# Mutations in a minibinder directed at Morchella proteinase inhibitor I78

The target is proteinase inhibitor I78 from Morchella, possibly a single domain of it. The site comprises a loop rich in hydrophobic side chains and the neighboring strands.

Target sequence: MSDKQQREFNNLRDEQAAQNRGSMKEHWEAKLLGKKVVDGAVSEASTFSKNDLPSGHRVLGKDSMMTLDYRPERLNVHVDEDGTCNRISMG

Starting minibinder, 67 residues: QYLTPNEAYNLAEYYYKNGMKEEAFKVQVIYGGDDFTVDMRENLEEAARHFGISIEFIEEVYRRYRQ

Structure prediction before any mutation:
Amino acid sequence: MSDKQQREFNNLRDEQAAQNRGSMKEHWEAKLLGKKVVDGAVSEASTFSKNDLPSGHRVLGKDSMMTLDYRPERLNVHVDEDGTCNRISMG
Amino acid sequence: QYLTPNEAYNLAEYYYKNGMKEEAFKVQVIYGGDDFTVDMRENLEEAARHFGISIEFIEEVYRRYRQ
Repeated sequence: MSDKQQREFNNLRDEQAAQNRGSMKEHWEAKLLGKKVVDGAVSEASTFSKNDLPSGHRVLGKDSMMTLDYRPERLNVHVDEDGTCNRISMG
Repeated sequence: QYLTPNEAYNLAEYYYKNGMKEEAFKVQVIYGGDDFTVDMRENLEEAARHFGISIEFIEEVYRRYRQ
């Protein structure tokens, strides 16, 4: 593979990865923003069970230290003091 | 002679819980693992939000200790 072809391939791969992260972020925003994240069984209209989150997720409150390791497929659910999701990030 | 990544994360948590947010961020960059090298802008913006520190401080720490 030529150097030019390799650079073009890497650029396309990187663009697709960024698009996938953006789509995953939007997907989880639609499900979680404004909902209280809870332990145990079942969602009411205003709650979302941690059991329905993908494996490897983390829930981050204002008092949670956030490690700086980057995991591009990791769902980060940011919550306020009452456990309500106010932001979603991937990483 | 230096901190392991686990020791760095424990110290970062101590700093964070004591309101020392810049120190909590910095110790992870200096002694954390190899996972600090990916899509920088979005990660830097999330770090700025969560730690409550300026993006300019974050960029300077990375410039000084990681490149």

No binding was measured, and all structures and effects described here are computed predictions. In the starting model, three binder helices and a loop meet the target loop around K62 to Y70, while helix 3 also reaches target strand residues R87 and S89. Each round mutates the working design, meaning the best design up to that point.

Round 1. Y16V, in binder helix 1, is predicted to weaken binding greatly. The tyrosine lies against target D63, S64 and M65 and hydrogen-bonds to the backbone of target K62. With valine, no reliable complex is predicted, plausibly because this short side chain supplies neither the ring surface nor the hydroxyl.

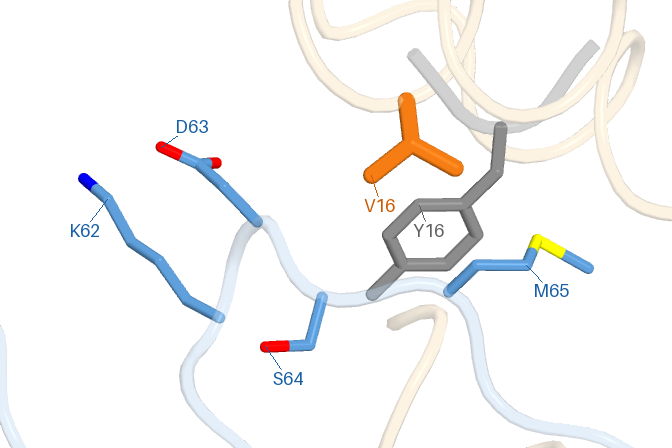
Y16V beside target K62 to M65, with the old side chain gray, the new one orange and target residues blue. Dashes in these pictures mark polar contacts in a single prediction; a bond that most other predictions lack is treated as absent in the text.

Round 2. N43L and R49W, both in helix 3, have a large positive predicted effect and enter the working design. Binder L43 contacts target Y70, as the asparagine did. Binder R49 sat close to the like-charged target R87, whereas W49 rests against target H78, N86 and R87 and hydrogen-bonds through its backbone to target K62. Nearby, binder E46 gives up its salt bridge to target R87 and its packing against S89, gaining contact with M66 and a hydrogen bond to H78. Binder E42 forms a salt bridge with target K25. Replacing charge repulsion with aromatic packing is a likely contribution, but neither mutation is tested alone.

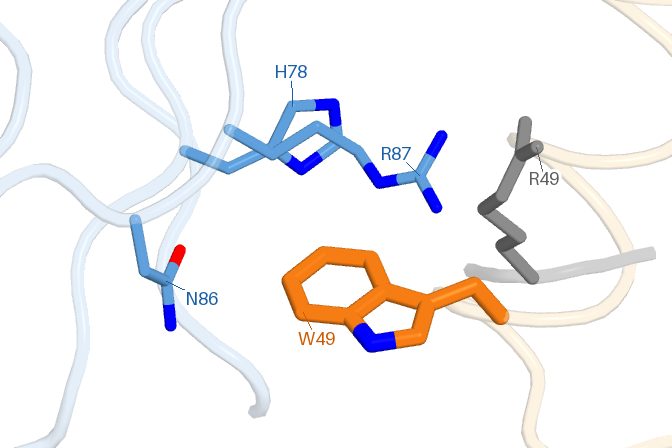
R49W with target H78, N86 and R87.

Round 3. With Q28M, in helix 2, computed binding goes down sharply. The glutamine fits among target M65, T67 and L68 and hydrogen-bonds to the backbone of M66 and L68. The variant cannot be placed with confidence. Methionine is similar in size but lacks the amide, suggesting that filling the space is not enough.

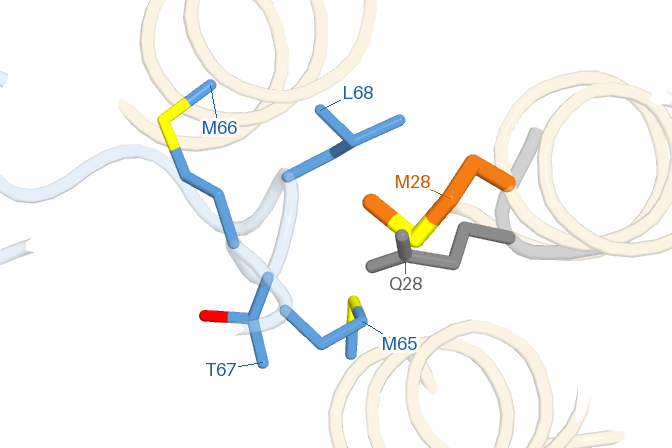
Q28M laid onto the earlier design's pose, with target M65 to L68.

Round 4. Y16F and W49Y together are computed to be strongly unfavorable. Binder F16 keeps the ring contacts with target D63 to M65 but has no hydroxyl for the K62 backbone. Binder Y49 only grazes target R87, where tryptophan covered a broader patch. The salt bridge to target K25 and the contact of binder L43 with target Y70 also disappear. Either mutation, or both, could be responsible.

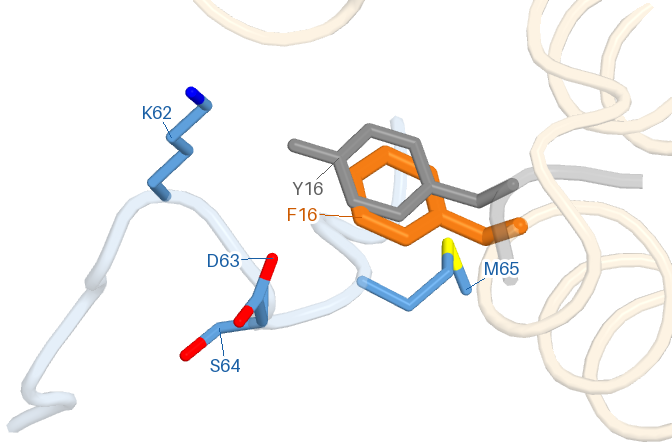
Y16F with target K62, D63, S64 and M65.

Round 5. On introducing H50W in helix 3, the modelled interface deteriorates severely. The histidine sits against target M66 and H78, hydrogen-bonding through its side chain to the S64 backbone and through its own backbone to target K62. Tryptophan yields no dependable binding mode and may be too large for this space.

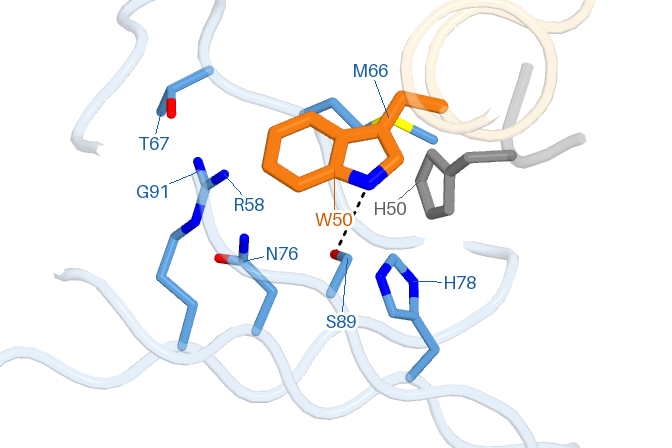
H50W amid target residues including M66, N76, H78 and S89.

Round 6. H50E has a strongly negative predicted effect. The binder's placement again becomes uncertain, although bulk is an unlikely cause this time. Both replacements fit the inference that this position needs a compact ring able to lie against target M66 and H78 while bonding to the loop backbone.

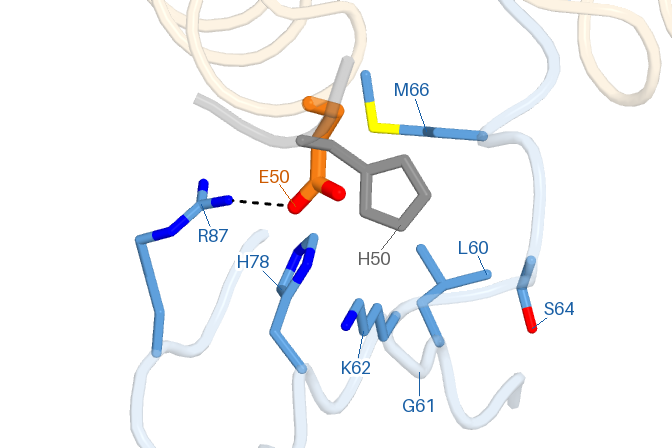
H50E with nearby target residues, including K62, S64, M66 and H78.

Round 7. F36N, in the binder loop after helix 2, is predicted to weaken binding substantially. Phenylalanine covers target L68, while asparagine merely brushes Y70. Binder L43 shifts from target Y70 to L68, binder Y9 picks up target M65, and the salt bridge to target K25 is lost. The new contacts apparently cannot make up for removing a hydrophobic ring from the leucine.

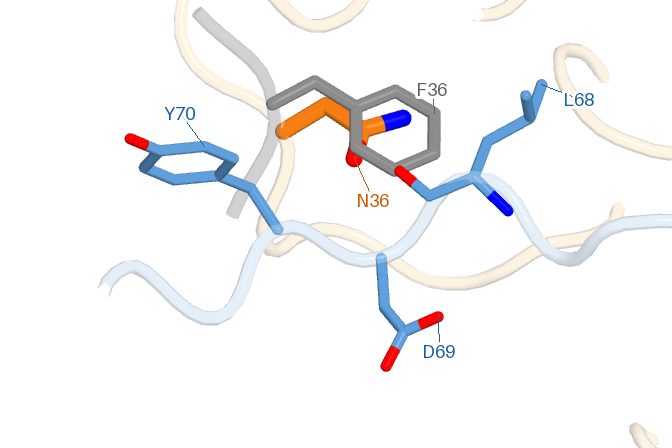
F36N with target L68, D69 and Y70.

Round 8. Q28I is computed to be highly unfavorable, and no convincing complex emerges. Isoleucine is branched and nonpolar, so it cannot reproduce the glutamine's hydrogen bonds to the backbone of target M66 and L68. It probably shares this shortcoming with methionine.

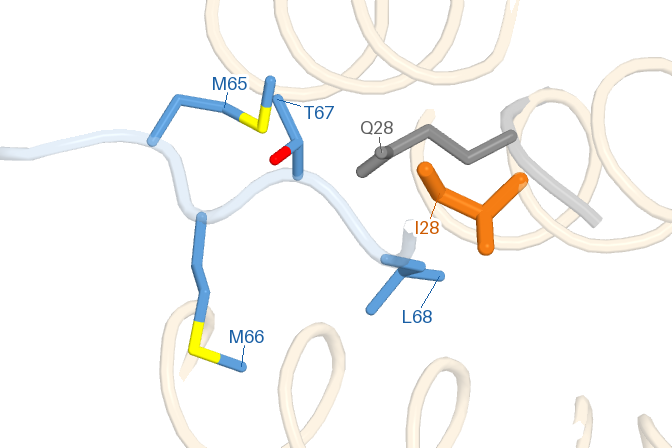
Q28I superimposed on the earlier design's pose, beside target M65 to L68.

Round 9. E46Y, in helix 3, sends computed binding far down. The glutamate hydrogen-bonds to target H78 and S89. Tyrosine retains packing against target M66 and H78 and adds R87, but makes neither bond. Binder H50 and F51 gain contacts with the target loop, while binder Y16 loses its packing against target D63 and S64, and binder L43 leaves target Y70. The carboxylate's polar contacts seem to matter more than added packing.

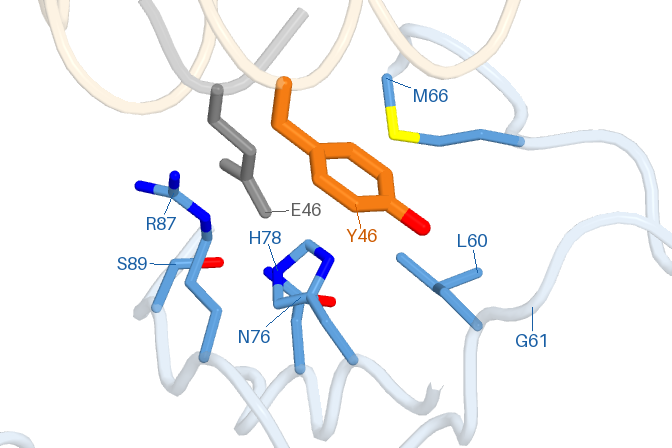
E46Y among target residues including M66, H78, R87 and S89.

Round 10. For Q28E, the predicted effect is large and negative. Glutamate still touches target M65 and L68, but the backbone hydrogen bonds and the T67 contact vanish. Binder Y9 gains target M65, and the salt bridge to target K25 breaks. Glutamate has nearly the shape of glutamine but is charged and lacks its hydrogen-bond donor, which points to the neutral amide as the important feature.

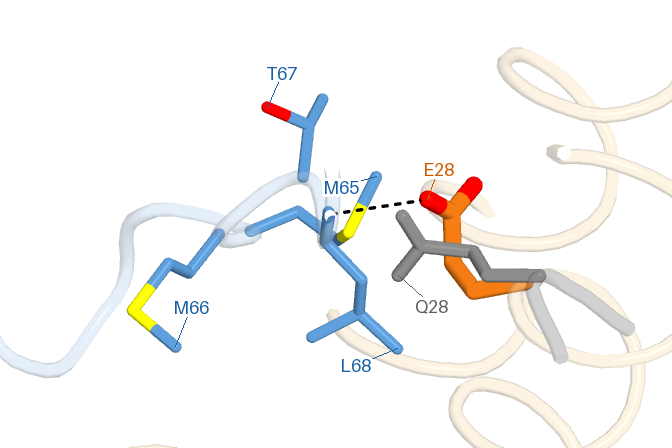
Q28E with target M65, M66, T67 and L68.

Round 11. A12M, in helix 1, makes the modelled interface deteriorate greatly. Alanine lies directly against target M65, and with methionine the binder has no well-defined position on the target. There is probably little room for a longer side chain.

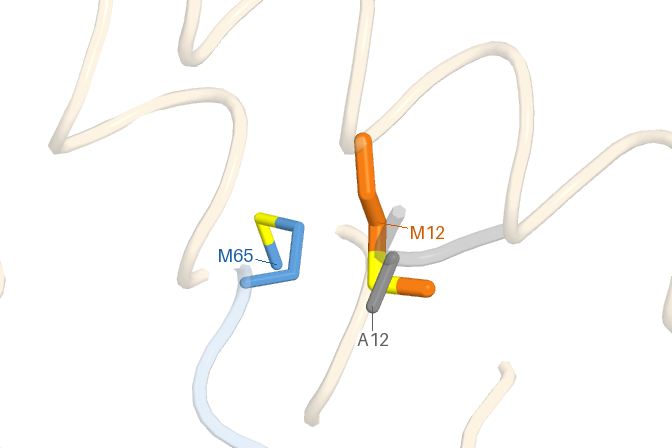
A12M beside target M65.

Round 12. Q28R with A47G is predicted to weaken binding severely. No trustworthy pose remains from which to read contacts. Arginine can donate hydrogen bonds but may be too long for the glutamine's site. Binder A47 only skims target M66, yet glycine could destabilize helix 3, so the two effects cannot be separated.

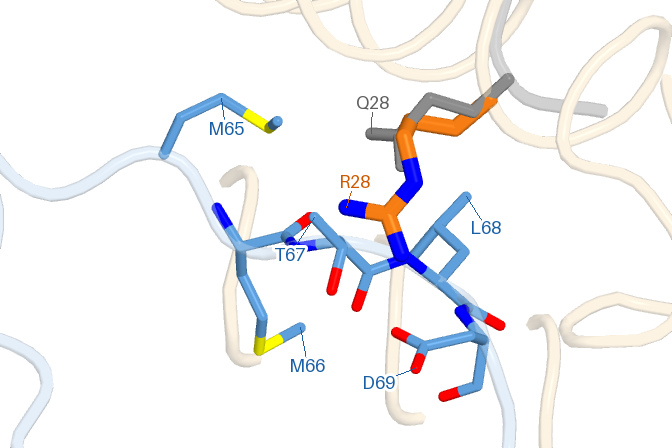
Q28R laid onto the earlier design's pose, with target M65 to D69.

Round 13. Combining F25S and Q28A in helix 2 is computed to be very unfavorable. Both original residues contact target L68, and the variant has no reliable placement. Shortening them presumably uncovers that leucine and removes the glutamine's hydrogen bonds, though each mutation's share is unknown.

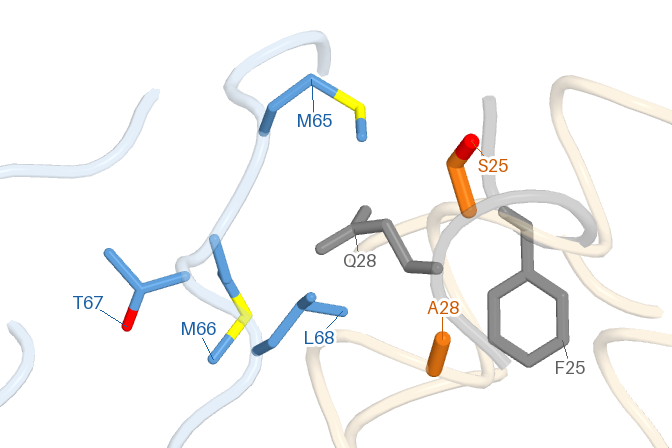
Q28A and F25S with target M65 to L68.

Round 14. Under E13M and Y16F, both in helix 1, computed binding goes down steeply. Binder E13 contacts target M65, and binder Y16 bonds to the target K62 backbone. The resulting complex is too uncertain to interpret. Loss of the hydroxyl is shared with round 4, but E13M may also contribute.

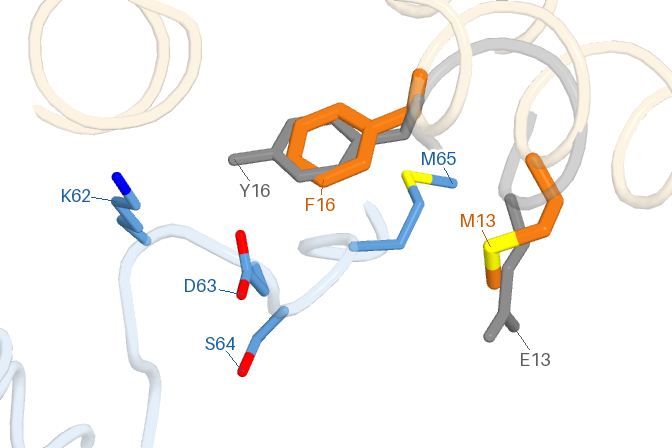
Y16F and E13M with target K62 to M65.

Round 15. D35P, in the binder loop, is predicted to strengthen binding and joins the working design. The residue itself makes only marginal contact, with target D69 and Y70 before and L68 and D69 after. Its neighbors gain more: binder D34 and F36 form backbone-to-backbone hydrogen bonds with target Y70 and L68, respectively, and F36 also settles against Y70. Binder E46 loses contact with target M66. Proline may hold the loop in a shape suited to backbone pairing, and removing a negative charge near target D69 may also help.

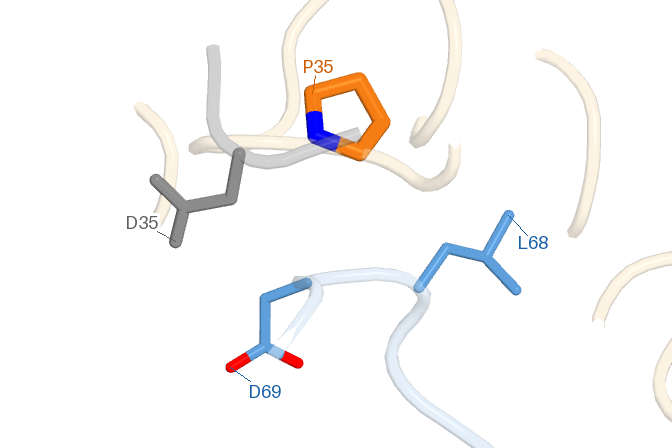
D35P with target L68 and D69, the old binder laid onto the new pose.

Round 16. Y16F paired with F36V has a large negative predicted effect. Binder F16 again loses the bond to target K62. Binder V36 scarcely reaches target L68, whereas F36 spanned L68 to Y70 and paired with the backbone. Binder Q28 also loses its hydrogen bonds, and binder D34 approaches the like-charged target D69, although binder Y9 and E13 gain contact with target M65. The disturbance thus appears to spread beyond the mutated sites and cannot be assigned to either alone.

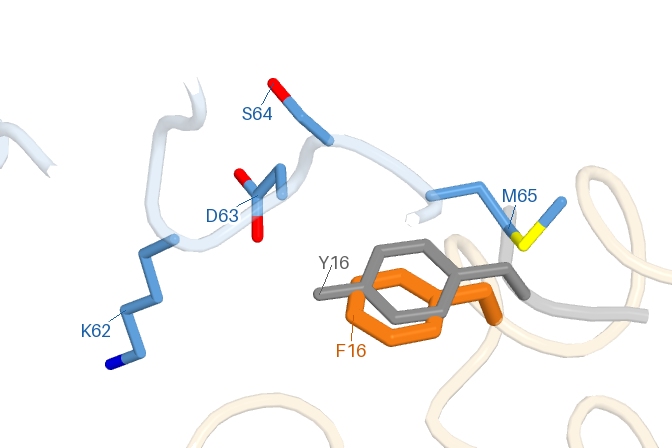
Y16F alongside target K62 to M65.

The best design overall carries N43L, R49W and D35P, and its predicted binding is far stronger than that of the starting design, with a confidently modelled interface.

Final sequence: QYLTPNEAYNLAEYYYKNGMKEEAFKVQVIYGGDPFTVDMRELLEEAAWHFGISIEFIEEVYRRYRQ

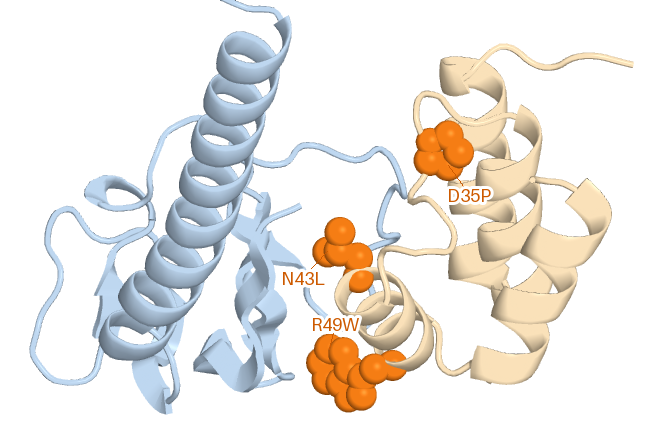
The final complex, with the target pale blue, the binder pale orange and side chains that differ from the start as orange spheres.

For this target, the predictions favor a binder that covers the loop side chains M65, M66, L68 and Y70 while hydrogen-bonding to the same loop's backbone. On the binder, that means glutamine at 28, histidine at 50 and tyrosine at 16, although the tyrosine hydroxyl is never tested in isolation. Small A12 accommodates target M65, and binder F25, F36 and F51 surround target L68. Proline at binder position 35 appears to support backbone pairing, while binder M40 and L43 meet target Y70.

At the target strands, the predictions favor glutamate at binder position 46 for target H78 and S89 and, on evidence from paired mutations, tryptophan at 49 over target R87. They disfavor added bulk at binder positions 12, 46 and 50, smaller side chains at 16 and 36, and every tested replacement of the amide at 28. Like charges beside target R87 or D69 are probably also best avoided.